Nanobody substitutions against an MLT-like kinase

The target is mitogen-activated protein kinase kinase kinase MLT-like, from Eumetazoa, and the sequence used here may be just one domain of it.

Target sequence: MLFTQLQIEDFEFFEKLGSGSFGSVYRARWISQNKEVAIKKVLSLDKEAEILGVLSHRNIIHFYGAIINAPNFCLITEYAKHGSLHDYLVNHELDFLQILTWSEQIALGISYLHNEAPFTIIHRDLKSKNVVITGDMVVKLCDFGSSRYLDQTTKMSLAGTFPWMAPEVNRKL

The binder is a nanobody (VHH) of 115 residues.

Starting sequence: QLQLVESGGGLVQAGGSMRLSCAASRNVELYIVGWHRQAPGKQRELVAKIIMFFTYYADSVKGRFTISRDNTKNTVYLQMNSLKVEDTAVYYCAARKAVFSPEYWGQGTQVTVSS

Predicted complex (target, then binder):
């Protein structure tokens, strides 16, 4: 295992943040670290936790560890105060500079997965619901439950995944 | 303030079943809720607890007892099957927001298992 195993008792739970493709997400406090985290209930840990455990990049959600207590599994990640990009865009208009900045950050995260991670990772579910915004207004990729490893180098296509992004950014990814 | 009221105790024959209820004064979905018991002359011991969707059981009751929560009724249940004489005790419901938070207790309900 390439990640820290944690216990459910390590956390104080707060509000539900939403439902992801594979389960519910809650805000919590990691008591011993006095740190806000997101805790995601998942159906299986073996793939997503292994992928997250090897990733380290500013535009990839930071992973602290997992709770393994079959049939219940949880991933513990950093807390993104402003939630998903999808929900943020419902209530906010972005100016042109913010669109470019966040598009670049998403592209950097994807480039990391394709070119710099310990092995090539295909996210396969890149959409605005799987991009989260931290309190510092940094966007990060999350929700790697549909991702897979590749034997061959294959770049992930974003065409039609983020229709609000500029076409030249989508083509380069 | 959180208030807890246990119910469902009574007399049951060995091998029988009984369900205890812990009615809470508010939603306890985000609380650690446990059932404890205290037999005469013994220390209070944790029997089962529920944290979010995780459950934990003392070895002495695994496979026989089931803890569950109904958030629409603010109620936590302890289903006790295959009861033994040694399960005889006062059963208490307790809840706390986190491991180091103050704990709220009910007044208890007596369970007596006759041979």
């Amino acid at each position: 295992m390439l990640f820290t195993q944690l216990q459910i008792e390590d956390f104080e739970f707060f509000e539900k943040l939403g439902s992801g493709s594979f389960g519910s997400v809650y805000r919590a406090r990691w008591i011993s670290q006095n740190k806000e985290v997101a805790i995601k209930k998942v159906l299986s840990l073996d793939k997503e936790a292994e992928i997250l455990g090897v990733l380290s990049h500013r535009n990839i959600i930071h992973f602290y560890g997992a709770i393994i207590n079959a049939p219940n599994f949880c991933l513990i990640t950093e807390y993104a105060k402003h939630g998903s990009l999808h929900d943020y865009l419902v209530n906010h208009e972005l100016d042109f500079l913010q669109i470019l900045t966040w598009s670049e950050q998403i592209a950097l995260g994807i480039s990391y997965l394709h070119n710099e991670a310990p092995f090539t990772i295909i996210h396969r579910d890149l959409k605005s619901k799987n991009v989260v915004i931290t309190g510092d207004m940094v966007v990060k990729l999350c929700d790697f439950g549909s991702s897979r490893y590749l034997d061959q180098t294959t770049k992930m296509s974003l065409a039609g995944t983020f229709p609000w992004m500029a076409p030249e950014v989508n083509r380069k990814l | 303030q959180l208030q807890l009221v246990e119910s469902g105790g009574g007399l049951v024959q060995a091998g029988g079943s009984m369900r205890l209820s812990c009615a809470a004064s508010r939603n306890v979905e985000l609380y650690i809720v446990g059932w404890h018991r205290q037999a005469p002359g013994k220390q209070r011991e944790l029997v089962a607890k529920i944290i979010m969707f995780f459950t934990y059981y003392a070895d002495s009751v695994k496979g026989r007892f089931t803890i569950s929560r109904d958030n629409t009724k603010n109620t936590v249940y302890l289903q006790m099957n295959s009861l033994k004489v040694e399960d005889t005790a006062v059963y208490y419901c307790a809840a706390r927001k986190a491991v180091f938070s103050p704990e709220y207790w009910g007044q208890g309900t007596q369970v007596t298992v006759s041979s």

Both chains are numbered sequentially, with no antibody numbering scheme. The site on the target combines nonpolar side chains (I8 and I31 in helices; F11, F13, F14, Y26 and C74 in strands) with the acidic residues E9, D10 and E12. It also takes in K41 on a strand and N72 in a loop.

In the starting design, binder L30 in CDR1 rests against target F13 and F14. CDR2 covers much of the nonpolar surface and reaches target E9, while CDR3 meets target E9, E12, F13 and I31.

Every outcome rests on a structure predictor's interface score, so structures and effects are computed, not measured. Each mutant is made from and compared with the working design, the best so far.

Problem 1. What does F54->S in CDR2 do to the starting design?

Solution. The mutant is superior by the score and becomes the working design. Binder F54 lies against target I8, I67, N69, N72 and C74, whereas serine touches only I8. Nearby, binder F53 gains contact with I8 and binder Y56 loses it. Removing a bulky ring may let its neighbour settle better, despite the lost contacts.

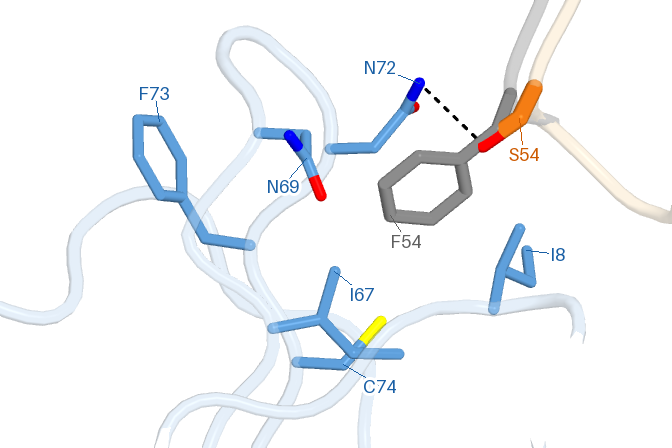
F54->S near target I8, I67, N69, N72 and C74, with the old side chain gray, the new one orange and target residues blue. Here and below, any dashes link polar atoms that lie close in one sampled model; the text follows the consensus of the predictions, so the two can differ.

Problem 2. How do F53->R, S54->E and F100->Y fare together?

Solution. By the score this mutant is far inferior, and it is set aside. In the working design, binder F53 nestles among target I8, K41, N72 and C74, with a backbone hydrogen bond to N72. Binder S54 touches target I8, and binder F100 touches target I31. The mutant cannot be placed reliably on the target. Putting charges on a largely nonpolar patch is a plausible cause, but no single substitution can be blamed.

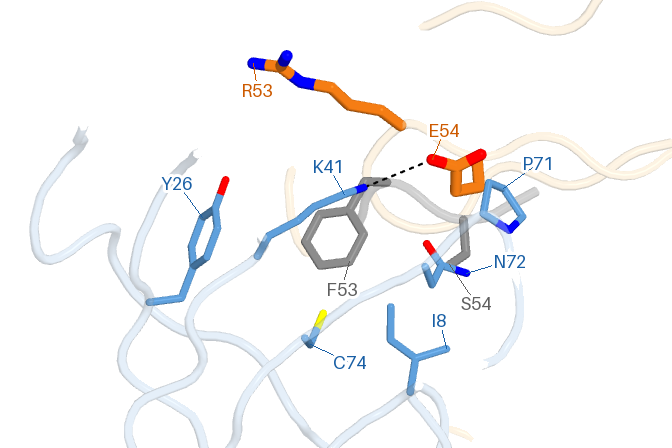
F53->R and S54->E with target I8, Y26, K41, N72 and C74.

Problem 3. What follows from combining M52->F, K97->Y and A98->K?

Solution. The combination is far inferior by the score and is dropped. Binder M52 ordinarily contacts target I8, F13 and Y26. Binder K97 forms a salt bridge with target E12 and a hydrogen bond to the F13 backbone, and binder A98 also sits against E12. The mutant has no dependable modelled position. Added bulk or the loss of the lysine's bonds could be responsible, and this mutant cannot separate them.

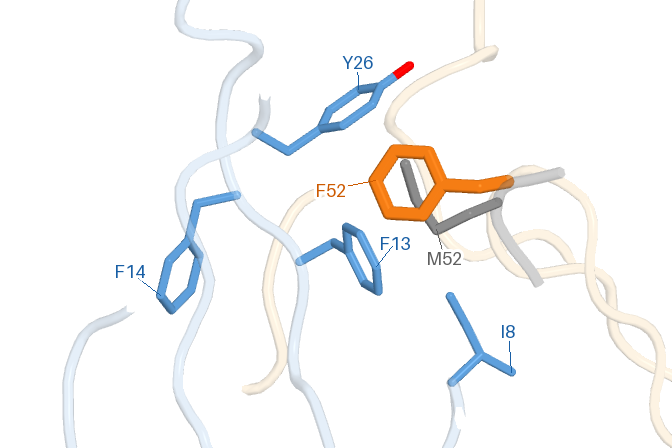
M52->F beside target I8, F13, F14 and Y26.

Problem 4. What is the effect of M52->I alone?

Solution. Isoleucine is inferior by the score, so methionine stays. The new side chain still meets target F13 and Y26 but no longer reaches I8. Both residues are hydrophobic, which suggests that shape matters: flexible methionine may fit where a shorter, branched chain fits less well.

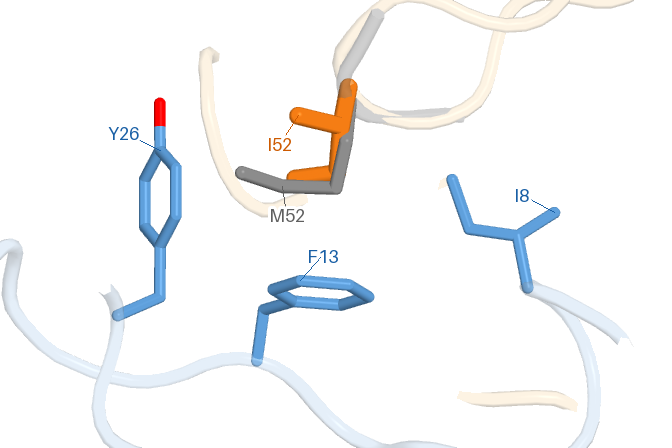
M52->I with target I8, F13 and Y26.

Problem 5. Does K97->R in CDR3 make a difference?

Solution. Arginine is superior by the score and is carried forward. Like lysine, it lies along target E12 and hydrogen bonds to the backbone of target F13, although the salt bridge to E12 is absent from this model. The contacts do not explain the gain.

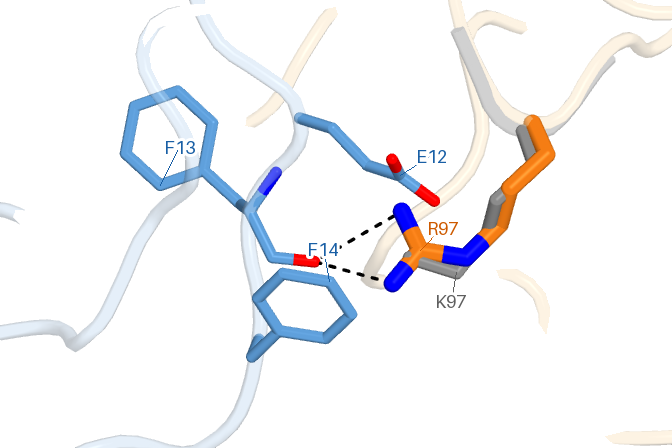
K97->R with target E12, F13 and F14.

Problem 6. How does F53->W compare with the working design?

Solution. It is superior by the score, and W53 is adopted. Phenylalanine here contacts target I8, Y26, K41, N72 and C74. Tryptophan keeps these and adds F13 and I39, while the backbone hydrogen bond to N72 disappears. The larger ring may fill this mostly nonpolar surface more fully.

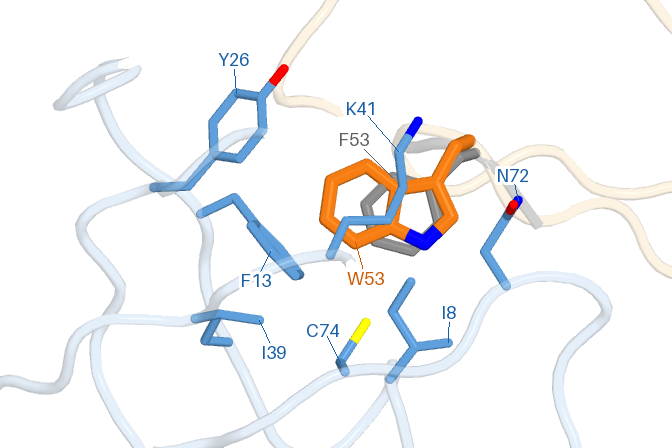
F53->W among target I8, F13, Y26, I39, K41, N72 and C74.

Problem 7. What happens with Y56->K in CDR2?

Solution. The score is about level, and the working design keeps tyrosine. Binder Y56 has no consistent contact with the target, while lysine forms a salt bridge with target E9. A surface ion pair may gain little over the same charges surrounded by water, and binder K49 already pairs with E9.

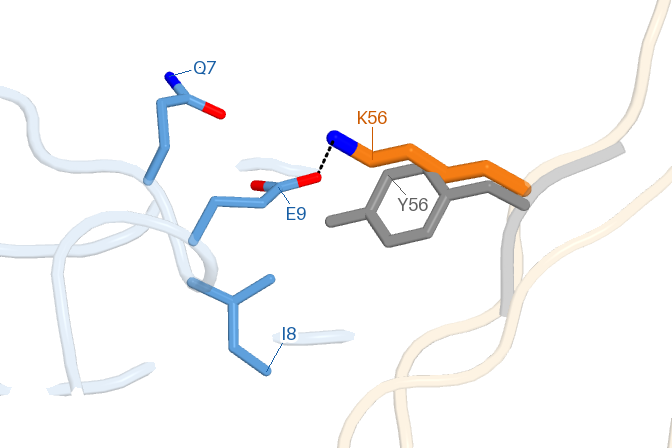
Y56->K near target Q7, I8 and E9.

Problem 8. And what does Y56->R give?

Solution. This mutant also ties by the score and is not kept. Arginine makes a salt bridge to target E9 where tyrosine has no lasting partner. Neither positive residue is enough to improve this working design.

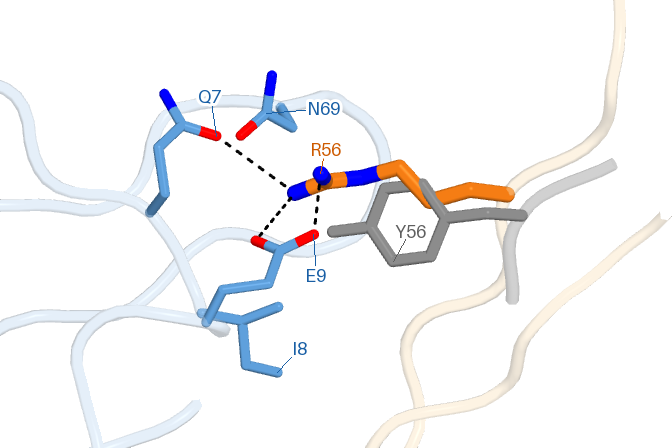
Y56->R near target Q7, I8, E9 and N69.

Problem 9. What is the joint effect of K49->Y, Y56->K and V99->R?

Solution. The score rates this mutant superior, and all three substitutions enter the working design. Binder position 49 trades its salt bridge with target E9 for a hydrogen bond and close contact with the same residue, while K56 now supplies a bridge to E9. Binder R99 keeps valine's contact with E9 and adds a salt bridge to target D10. The positive charges may now be better spread over the acidic patch. Y56->K alone changes little, but the gain cannot be assigned to any one substitution.

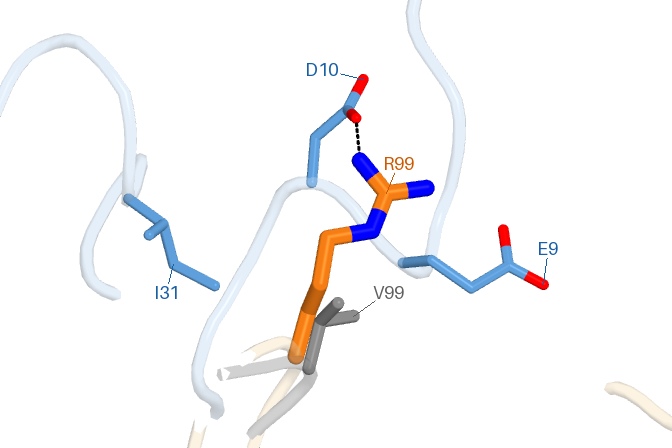
V99->R with target E9, D10 and I31.

Problem 10. How does the design respond to F100->V in CDR3?

Solution. It is essentially unchanged by the score, so F100 remains. Phenylalanine only grazes target I31, whereas valine sits against it, and binder I51 picks up contact with target E9. This part of the interface appears to tolerate either side chain.

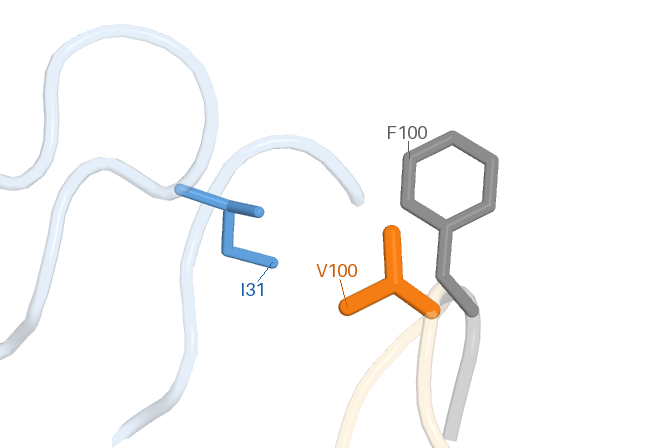
F100->V beside target I31.

Problem 11. What comes of R97->V?

Solution. Valine is far inferior by the score, and arginine is retained. In the current working design, binder R97 lies against target E12, forms a salt bridge with it and hydrogen bonds to the backbone of target F13. Valine merely brushes E12, and its short nonpolar side chain can make neither bond. That loss probably outweighs a new contact between binder M52 and target I8.

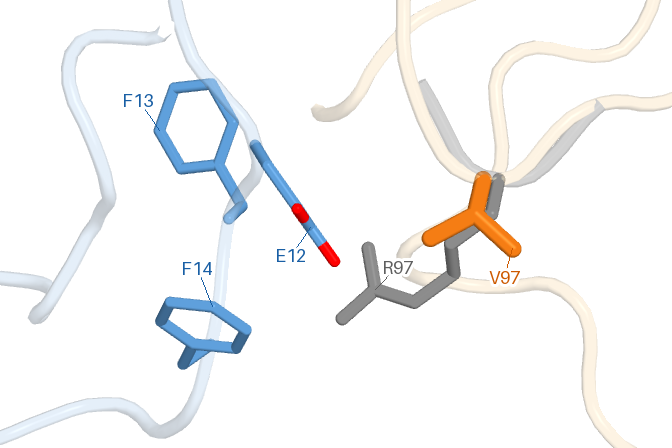
R97->V with target E12, F13 and F14.

Problem 12. Does I51->L in CDR2 shift the result?

Solution. The two are comparable by the score, and I51 stays. Isoleucine touches target I8, and leucine touches both I8 and E9. These equally sized hydrophobic residues seem to cover I8 about equally well.

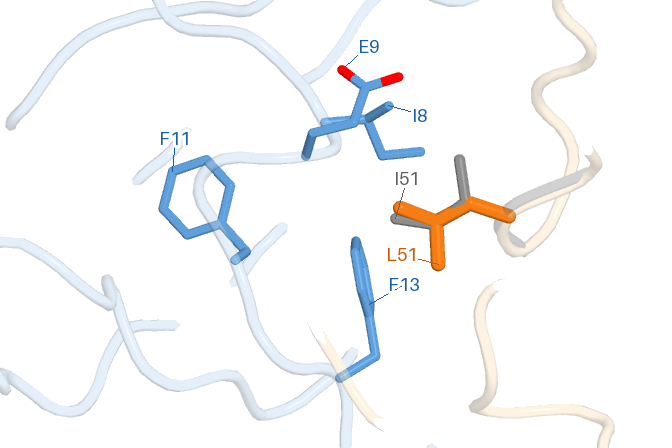
I51->L near target I8, E9, F11 and F13.

Problem 13. What does M52->F do by itself?

Solution. The mutant is far inferior by the score and is discarded. Methionine rests against target F13 and Y26, but with phenylalanine the prediction finds no trustworthy arrangement of the complex. A rigid ring may not fit the space, in keeping with the shape preference suggested by isoleucine. This substitution could account for the result in Problem 3, though that does not clear the other two.

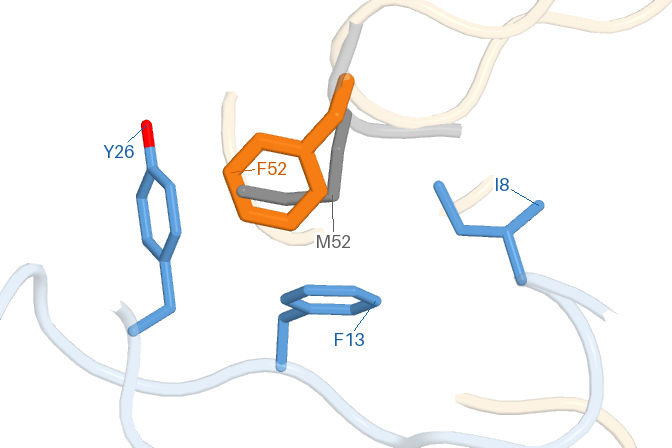
M52->F with target I8, F13 and Y26.

Problem 14. What happens when W53->F restores the original residue?

Solution. The score is about the same, and W53 stays in place. Phenylalanine loses contact with target F13 but keeps I8, Y26, K41, N72 and C74. Tryptophan's advantage in Problem 6 therefore seems to depend on the rest of the binder, which has since changed at positions 49, 56 and 99. Its earlier contact with target I39 is also absent from the current working design.

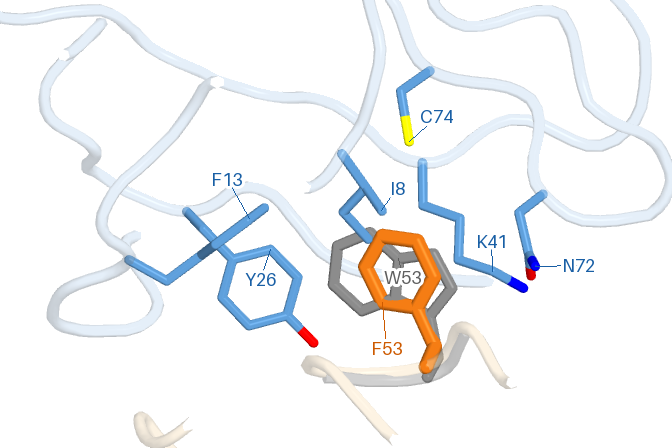
W53->F among target I8, F13, Y26, K41, N72 and C74.

Problem 15. How does A98->L in CDR3 fare?

Solution. By the score leucine is far inferior, so alanine is kept. Both touch target E12, but with leucine, binder R97 no longer lies snugly against E12 and binder R99 loses its salt bridge to target D10. New hydrogen bonds, from binder E29 to target Y26 and from the binder W53 backbone to target N72, do not compensate, nor does binder M52 reaching target I8. The extra bulk probably displaces the neighbouring arginines.

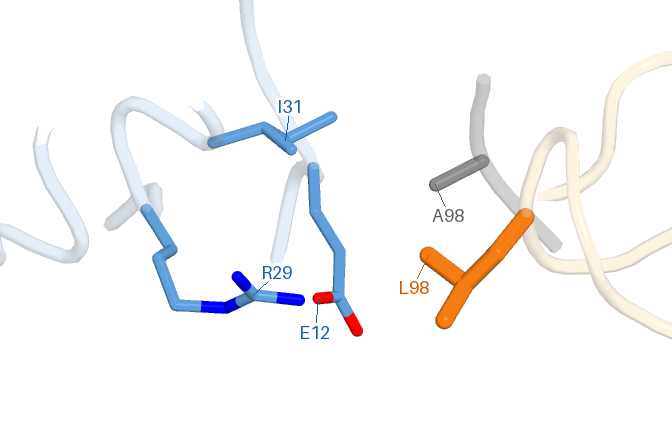
A98->L near target E12, R29 and I31.

The best design overall is the mutant from Problem 9, which carries K49->Y, F53->W, F54->S, Y56->K, K97->R and V99->R. It is far superior to the start by the score, and its interface is predicted with confidence.

Final sequence: QLQLVESGGGLVQAGGSMRLSCAASRNVELYIVGWHRQAPGKQRELVAYIIMWSTKYADSVKGRFTISRDNTKNTVYLQMNSLKVEDTAVYYCAARRARFSPEYWGQGTQVTVSS

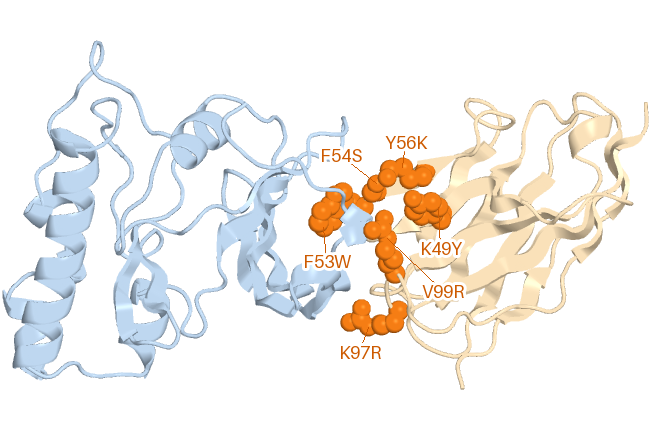
The whole final complex, with the target pale blue, the binder pale orange and side chains that differ from the start as orange spheres.

On the target's nonpolar surface around I8, F13, Y26 and C74, the predictions favor flexible methionine at binder position 52, an aromatic ring at 53, and serine over phenylalanine at 54. Binder L30 stays against target F13 and F14, though it is untested. Isoleucine or leucine serves at 51, and phenylalanine or valine at 100.

Along the acidic stretch, they favor arginine at binder position 97, reaching target E12 and the F13 backbone, with small alanine beside it at 98. Binder Y49, K56 and R99 are favored as a set against target E9 and D10. For predicted binding, the things to avoid are isoleucine and especially phenylalanine at 52, a short nonpolar residue at 97, bulk at 98, and probably charges at 53 and 54, which are tested only in combination.